# Editing a minibinder against acylphosphatase

The target is an acylphosphatase from Gammaproteobacteria.

Target sequence: MPKMCVHYIIGGYVQGVWYRSATQQEAKKLKLTGWVKNVENGNVEVLACGEQQQIIQFEKWLKQGPTLARVKSVTSKKLAWQELEDFIIMY

Starting binder: RLSKEELERLVEEVRRSGRILDRAIDAMAKAGVSRRTVRAVDEAVARLFRAFARVIERLRAEQ

This is the structural model for those sequences.
Amino acid sequence: MPKMCVHYIIGGYVQGVWYRSATQQEAKKLKLTGWVKNVENGNVEVLACGEQQQIIQFEKWLKQGPTLARVKSVTSKKLAWQELEDFIIMY
Amino acid sequence: RLSKEELERLVEEVRRSGRILDRAIDAMAKAGVSRRTVRAVDEAVARLFRAFARVIERLRAEQ
Repeated sequence: MPKMCVHYIIGGYVQGVWYRSATQQEAKKLKLTGWVKNVENGNVEVLACGEQQQIIQFEKWLKQGPTLARVKSVTSKKLAWQELEDFIIMY
Repeated sequence: RLSKEELERLVEEVRRSGRILDRAIDAMAKAGVSRRTVRAVDEAVARLFRAFARVIERLRAEQ
């Protein structure tokens, strides 16, 4: 199973609903590395790196988000593998 | 017992408070508050919002 990274832009009502914390929790559960941050335009931006099977599961979660979120769009771009140590929230 | 309208109004109030807290946490980080302190506050608020989300889920399931 190839390792890969995927860059996501999450649109909708996704800031102020603890999307970042929930994303970090899910990524760590799936043994993914990367980061999540709020973007000034209201979107959430995510980089997720790991095994393809886990990335597929993670993407399904991103489309739902935490209970209070209303995810309207998820845009992705596949990237080459990057060696990262943790999954962090970027402030 | 909450009506469907009352429940969604409550959810909106929670979302509004969440945006304020989210912005405050980001402002703390930009102001140079230590990463350890910023993370601790973010985690504490996340626990509160996670607990509230569970209550909202139960109330919606009773609709």

All structures and binding changes here are computed predictions, not experimental observations.

## Around the target's W18, R70 and Y13

The first mutant carries A46Y in the binder's second helix, where alanine rests against the target's W18. Predicted binding is essentially unchanged, so the starting design remains the incumbent, the best design so far and the basis of the next mutant. The tyrosine keeps that contact, reaches target S21 and A22, and hydrogen-bonds to target Q25, without evident benefit.

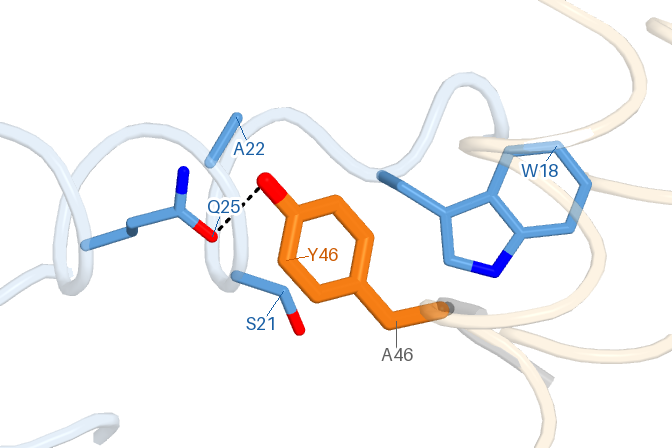
A46Y with target W18, S21, A22 and Q25, showing the old side chain in gray, the new one in orange and target residues in blue. Here and below, any dashes link polar atoms that lie close in one sampled model; only those that persist from model to model count as bonds in the text.

R60E reverses a second-helix charge that lies near the target's similarly positive R70. The predicted effect is neutral. The glutamate finds no lasting partner, and the original repulsion may matter little at this end of the helix.

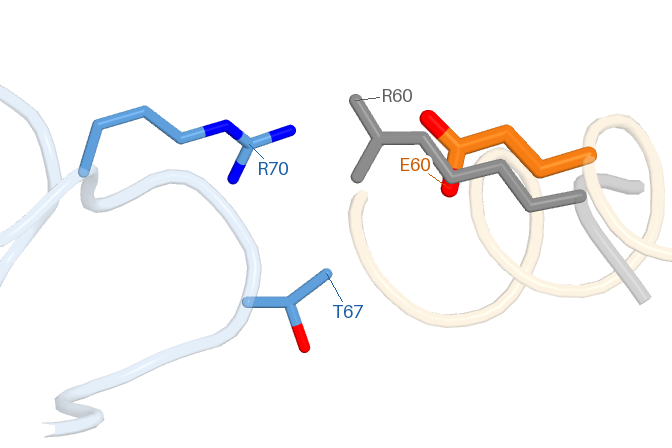
R60E with target T67 and R70.

In the first helix, E12R replaces a glutamate that only grazes target Y13. Again, predicted binding holds level. The arginine makes no persistent contact, suggesting a peripheral position.

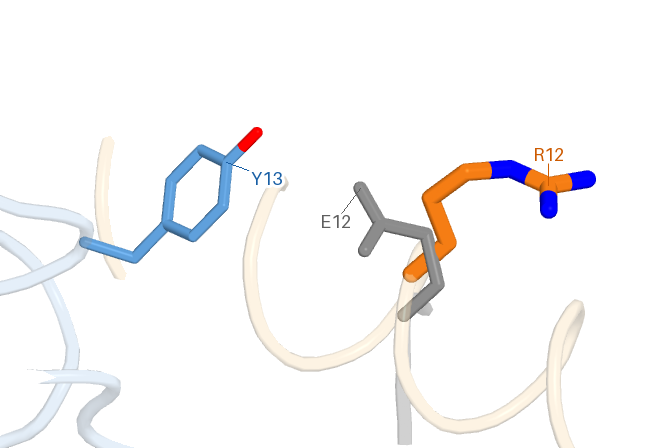
E12R with target Y13.

L21P changes a first-helix leucine that leans on target W18. This mutant is predicted to bind far worse, and no reliable bound arrangement emerges. Proline lacks the backbone NH that a helix needs for hydrogen bonding, so it probably distorts the binder.

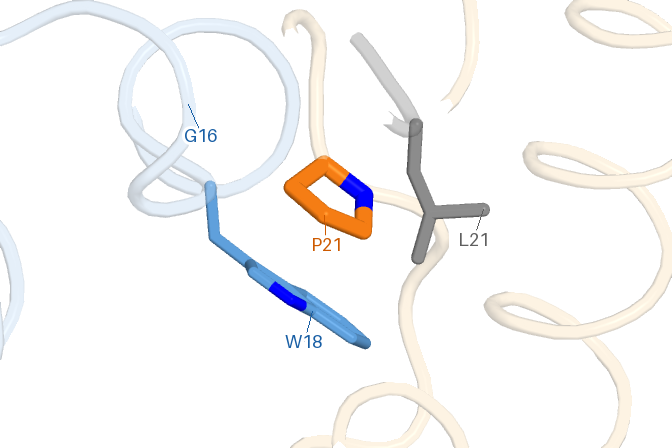
L21P with target G16 and W18.

## The target's loops and R20

A53S adds a hydroxyl to a second-helix alanine touching target T67. Predicted binding stays about the same. Serine keeps the contact, while binder F49 picks up target V17 and L68. Either small side chain seems to fit.

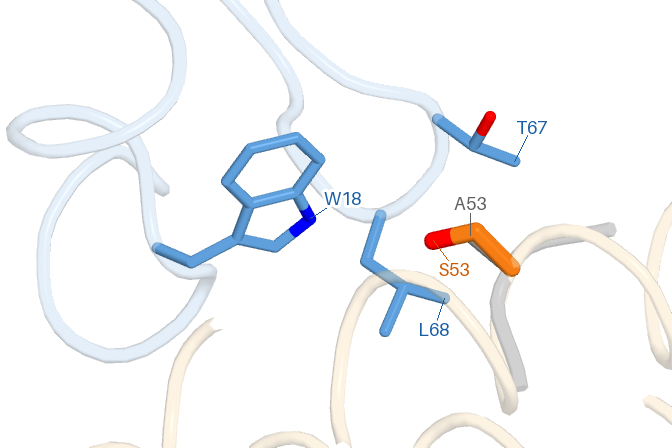
A53S with target W18, T67 and L68.

D22L replaces a first-helix aspartate that sits against target G16, hydrogen-bonds to its backbone and to target N38, and forms a salt bridge with target R20. The result is a large predicted loss. The binder cannot be placed with confidence, plausibly because leucine supplies neither the charge nor the hydrogen-bond acceptors that suit this polar site.

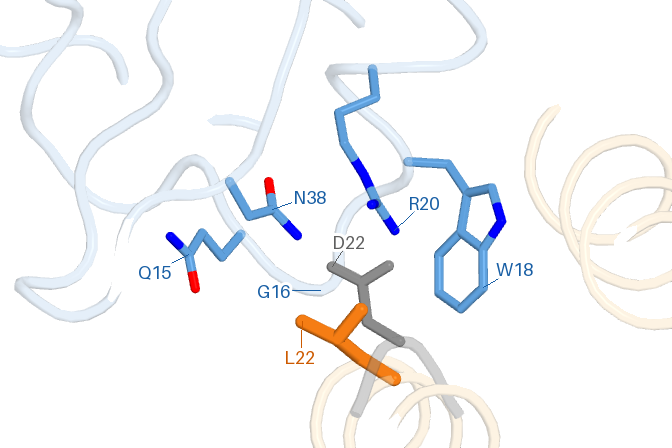
D22L with target Q15, G16, W18, R20 and N38.

One turn along, D26G removes the binder's other salt bridge to target R20. Predicted binding is reduced, and the bound geometry becomes uncertain. Both the missing charge and glycine's tendency to loosen helices could contribute.

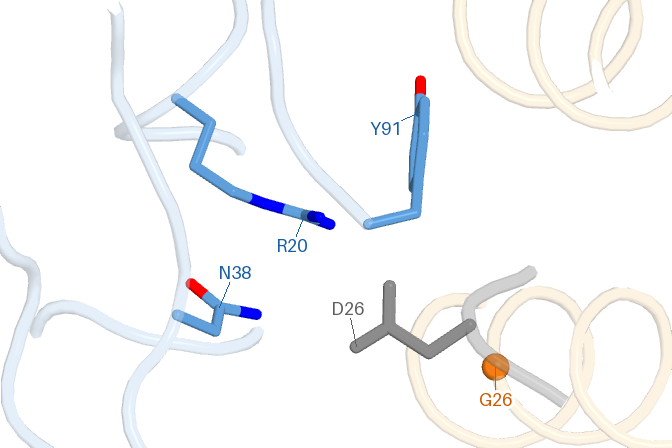
D26G with target R20, N38 and Y91.

D42H alters a second-helix aspartate that hydrogen-bonds to target W18 and Y91 and lies against the latter. The mutant is predicted to bind better and becomes the incumbent. Histidine keeps a hydrogen bond to Y91 and touches the target's R20, I89 and Y91. Its ring may cover this partly hydrophobic patch better than a carboxylate while still offering a polar partner.

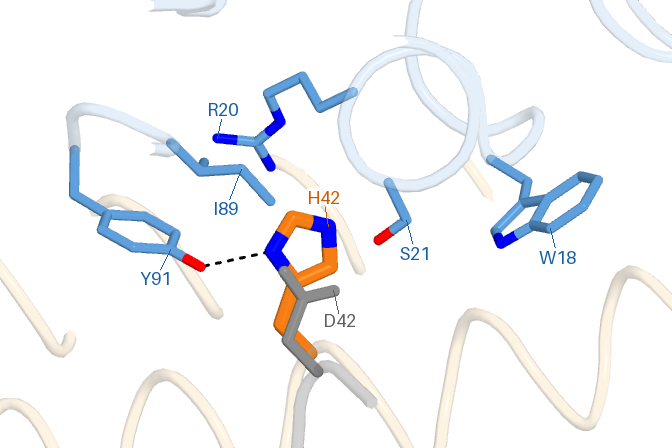
D42H with target W18, R20, S21, I89 and Y91.

On that background, D22E lengthens the first-helix acid that engages target G16, R20 and N38. A large predicted gain follows, and the edit joins D42H in the incumbent. Glutamate gives up N38 but keeps the G16 and R20 interactions, adds a hydrogen bond to the backbone of target W18, and nestles against W18 and R20. Elsewhere, binder R19 meets target G16 and binder R50 hydrogen-bonds to target S21. The extra methylene probably lets the carboxylate reach the loop's backbone NH groups, which are natural partners for an anion.

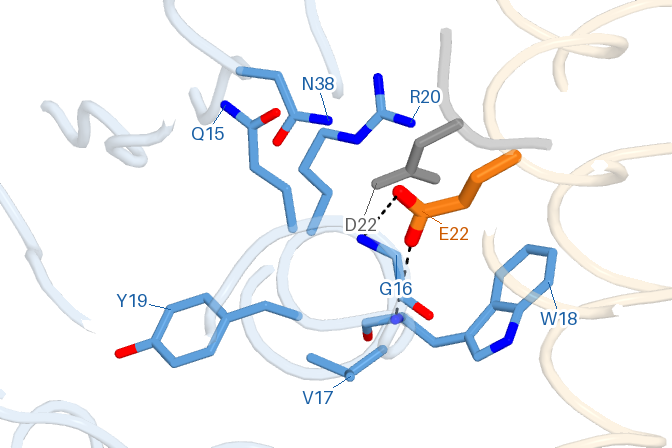
D22E with target Q15, G16, V17, W18, Y19, R20 and N38.

## The side chains surrounding target W18

A46M puts a long, flexible side chain in place of the second-helix alanine beside target W18. The predicted effect is strongly negative, with no dependable model of the complex. Size alone cannot explain this, since tyrosine is tolerated here in the starting design. The two intervening edits may have changed the available room, but the cause is unclear.

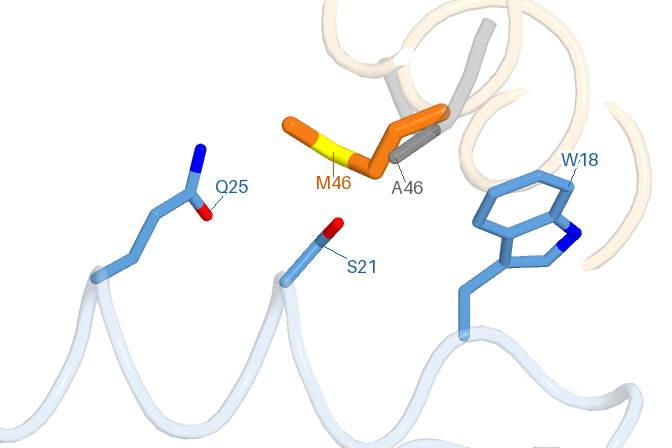
A46M with target W18, S21 and Q25.

F49Y adds a hydroxyl to another second-helix neighbor of target W18. Predicted binding is sharply reduced. The ring still touches W18, and although binder R50 loses its hydrogen bond to target S21, the contacts do not account for so large a drop. One possibility is that the hydroxyl is buried without a partner.

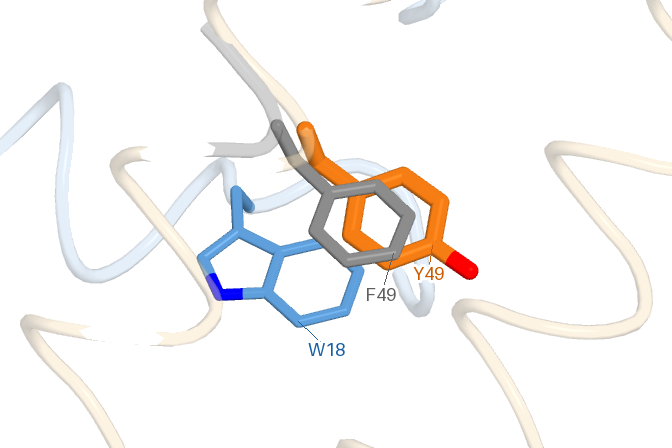
F49Y with target W18.

L21A trims the first-helix leucine that also contacts target W18. This edit is predicted to boost binding and is carried forward with D42H and D22E. Alanine still reaches W18. Binder V14 now touches target L68, and binder R15 gains contact with target Y13 and a hydrogen bond to the L68 backbone, though binder R50 lets go of target S21. Unlike proline, alanine favors a helix, and its small size may let this helix settle more closely onto the target.

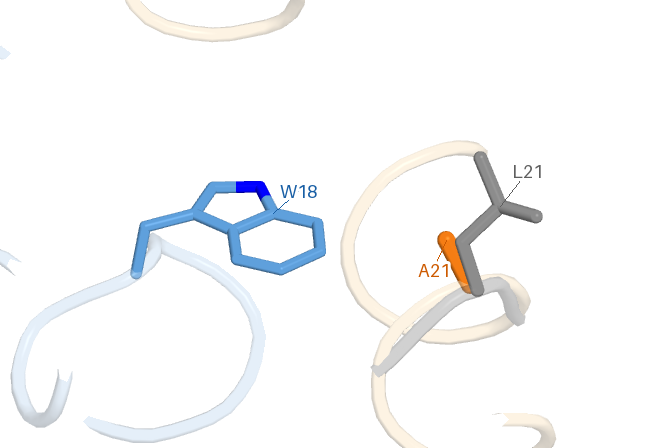
L21A with target W18.

## The flanks, from target Y91 to L68

D26M swaps the first-helix aspartate paired with target R20 for an uncharged residue. The mutant is predicted to bind much worse than the incumbent. Methionine touches target Y91 instead, apparently a poor trade for the salt bridge. Because methionine suits helices, this points to the lost charge more clearly than the glycine mutant does.

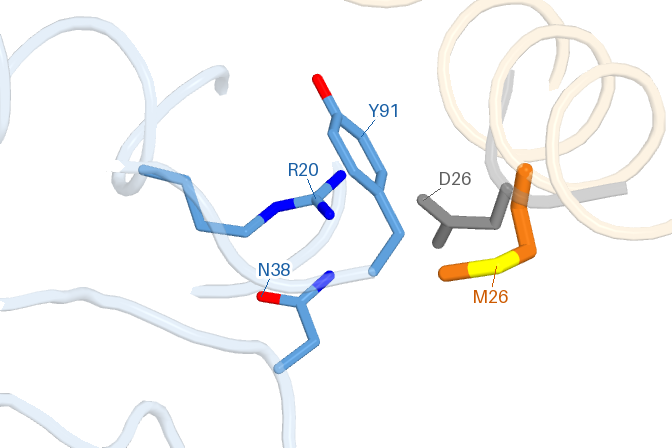
D26M with target R20, N38 and Y91.

R15E reverses the charge of the first-helix arginine that lies across target Y13 and L68 and hydrogen-bonds to the L68 backbone. The outcome is a predicted loss. Glutamate still touches L68, but the Y13 contact and hydrogen bond disappear, and binder V14, I56 and E57 lose packing against the target's T67–L68 loop. Arginine's reach and ability to donate hydrogen bonds probably help secure this flank.

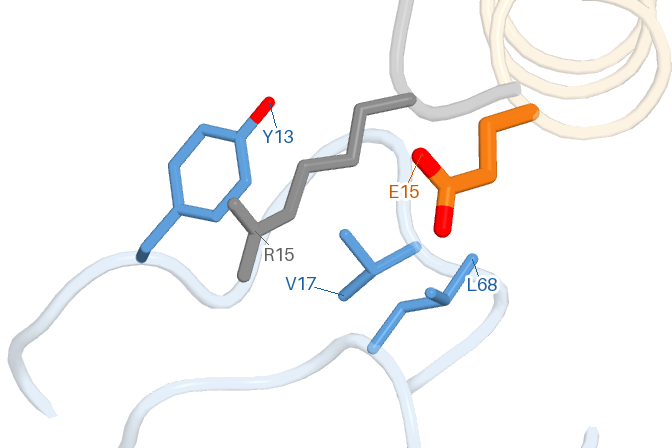
R15E with target Y13, V17 and L68.

V38A shrinks a second-helix valine resting on target Y91. It is predicted to diminish binding. Alanine retains the contact, and binder R39 even gains interactions with target I88, I89 and Y91, so the contacts offer no clear explanation. Valine may simply bury more of the aromatic ring.

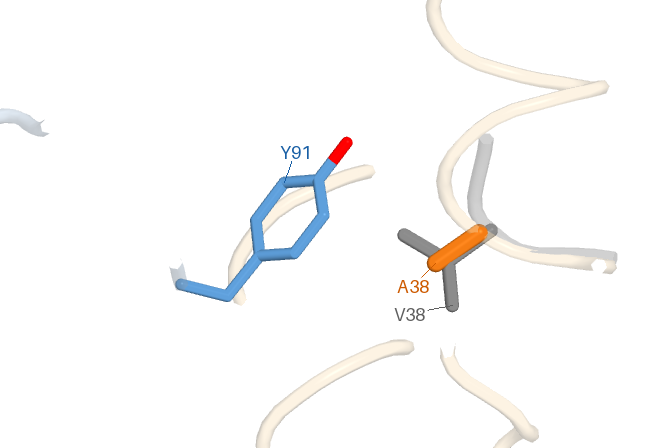
V38A with target Y91.

D26E extends the first-helix aspartate that pairs with target R20. Predicted binding is about unchanged, and the incumbent keeps its aspartate. The salt bridge survives, and binder E22 adds a hydrogen bond to the backbone of target V17. Taken with the glycine and methionine mutants, this suggests that charge matters more than length here.

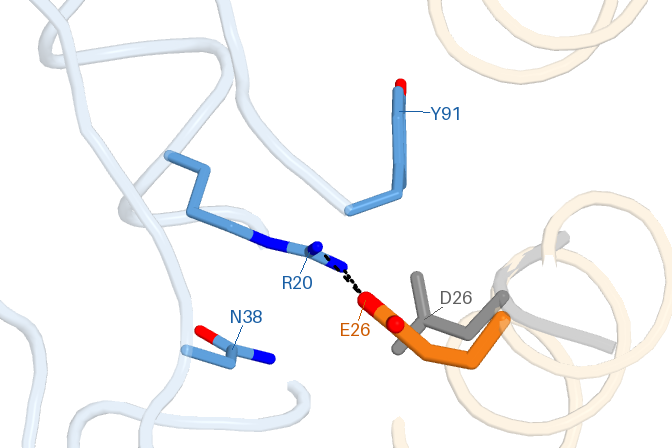
D26E with target R20, N38 and Y91.

I56P replaces a second-helix isoleucine in contact with target L68. The predicted loss is large. Proline makes no stable contact with the target, and binder V14 and R15, on the other helix, lose interactions with target L68 and Y13. A disrupted helix likely unsettles this whole side of the interface.

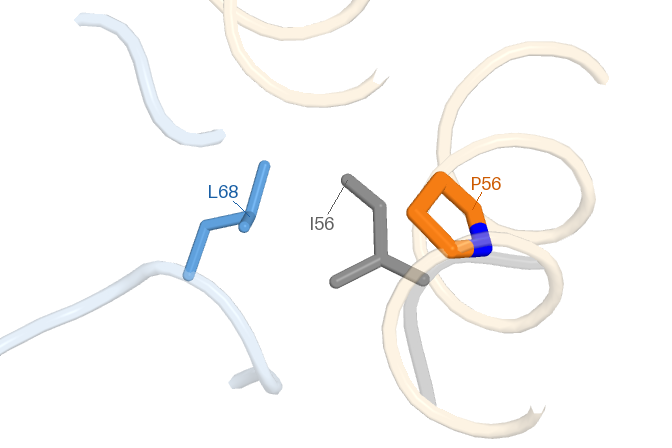
I56P with target L68.

## The whole interface

The best design combines L21A, D22E and D42H, and is predicted to bind far better than the start, with a confidently modelled interface.

Final binder: RLSKEELERLVEEVRRSGRIAERAIDAMAKAGVSRRTVRAVHEAVARLFRAFARVIERLRAEQ

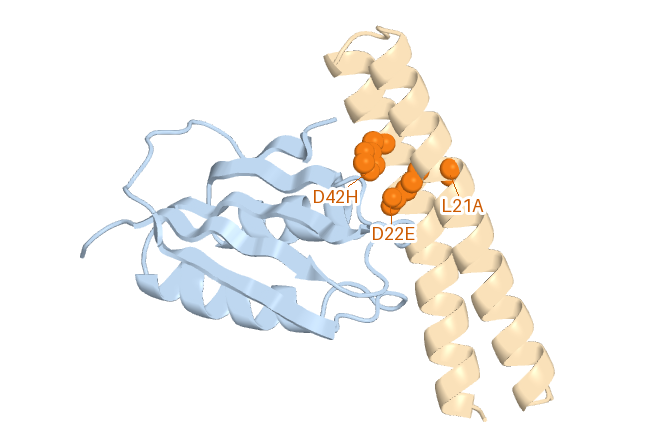
The final complex, with the target in pale blue, the binder in pale orange and the side chains that differ from the start as orange spheres.

The predictions favor a binder that meets the target's G16–R20 stretch with acids. At binder position 22, glutamate does best of the residues tried, reaching both the loop backbone and target R20. At position 26, either aspartate or glutamate serves.

Around target W18, they favor a largely nonpolar cradle of binder A21, I25, V45, A46 and F49, although I25 and V45 are untested. Alanine is preferred to leucine at 21, and phenylalanine to tyrosine at 49. Against target Y91, the preferences are histidine over aspartate at binder position 42 and valine over alanine at 38. On the opposite flank, binder R15 offers a long hydrogen-bond donor and I56 a hydrophobic partner for target L68.

The predictions argue against uncharged replacements at binder positions 22 and 26, an acid at 15, methionine at 46 and proline within either helix. They also give little reason to chase extra contacts for their own sake: what this target appears to reward is well-placed negative charge and a close fit around its aromatic side chains.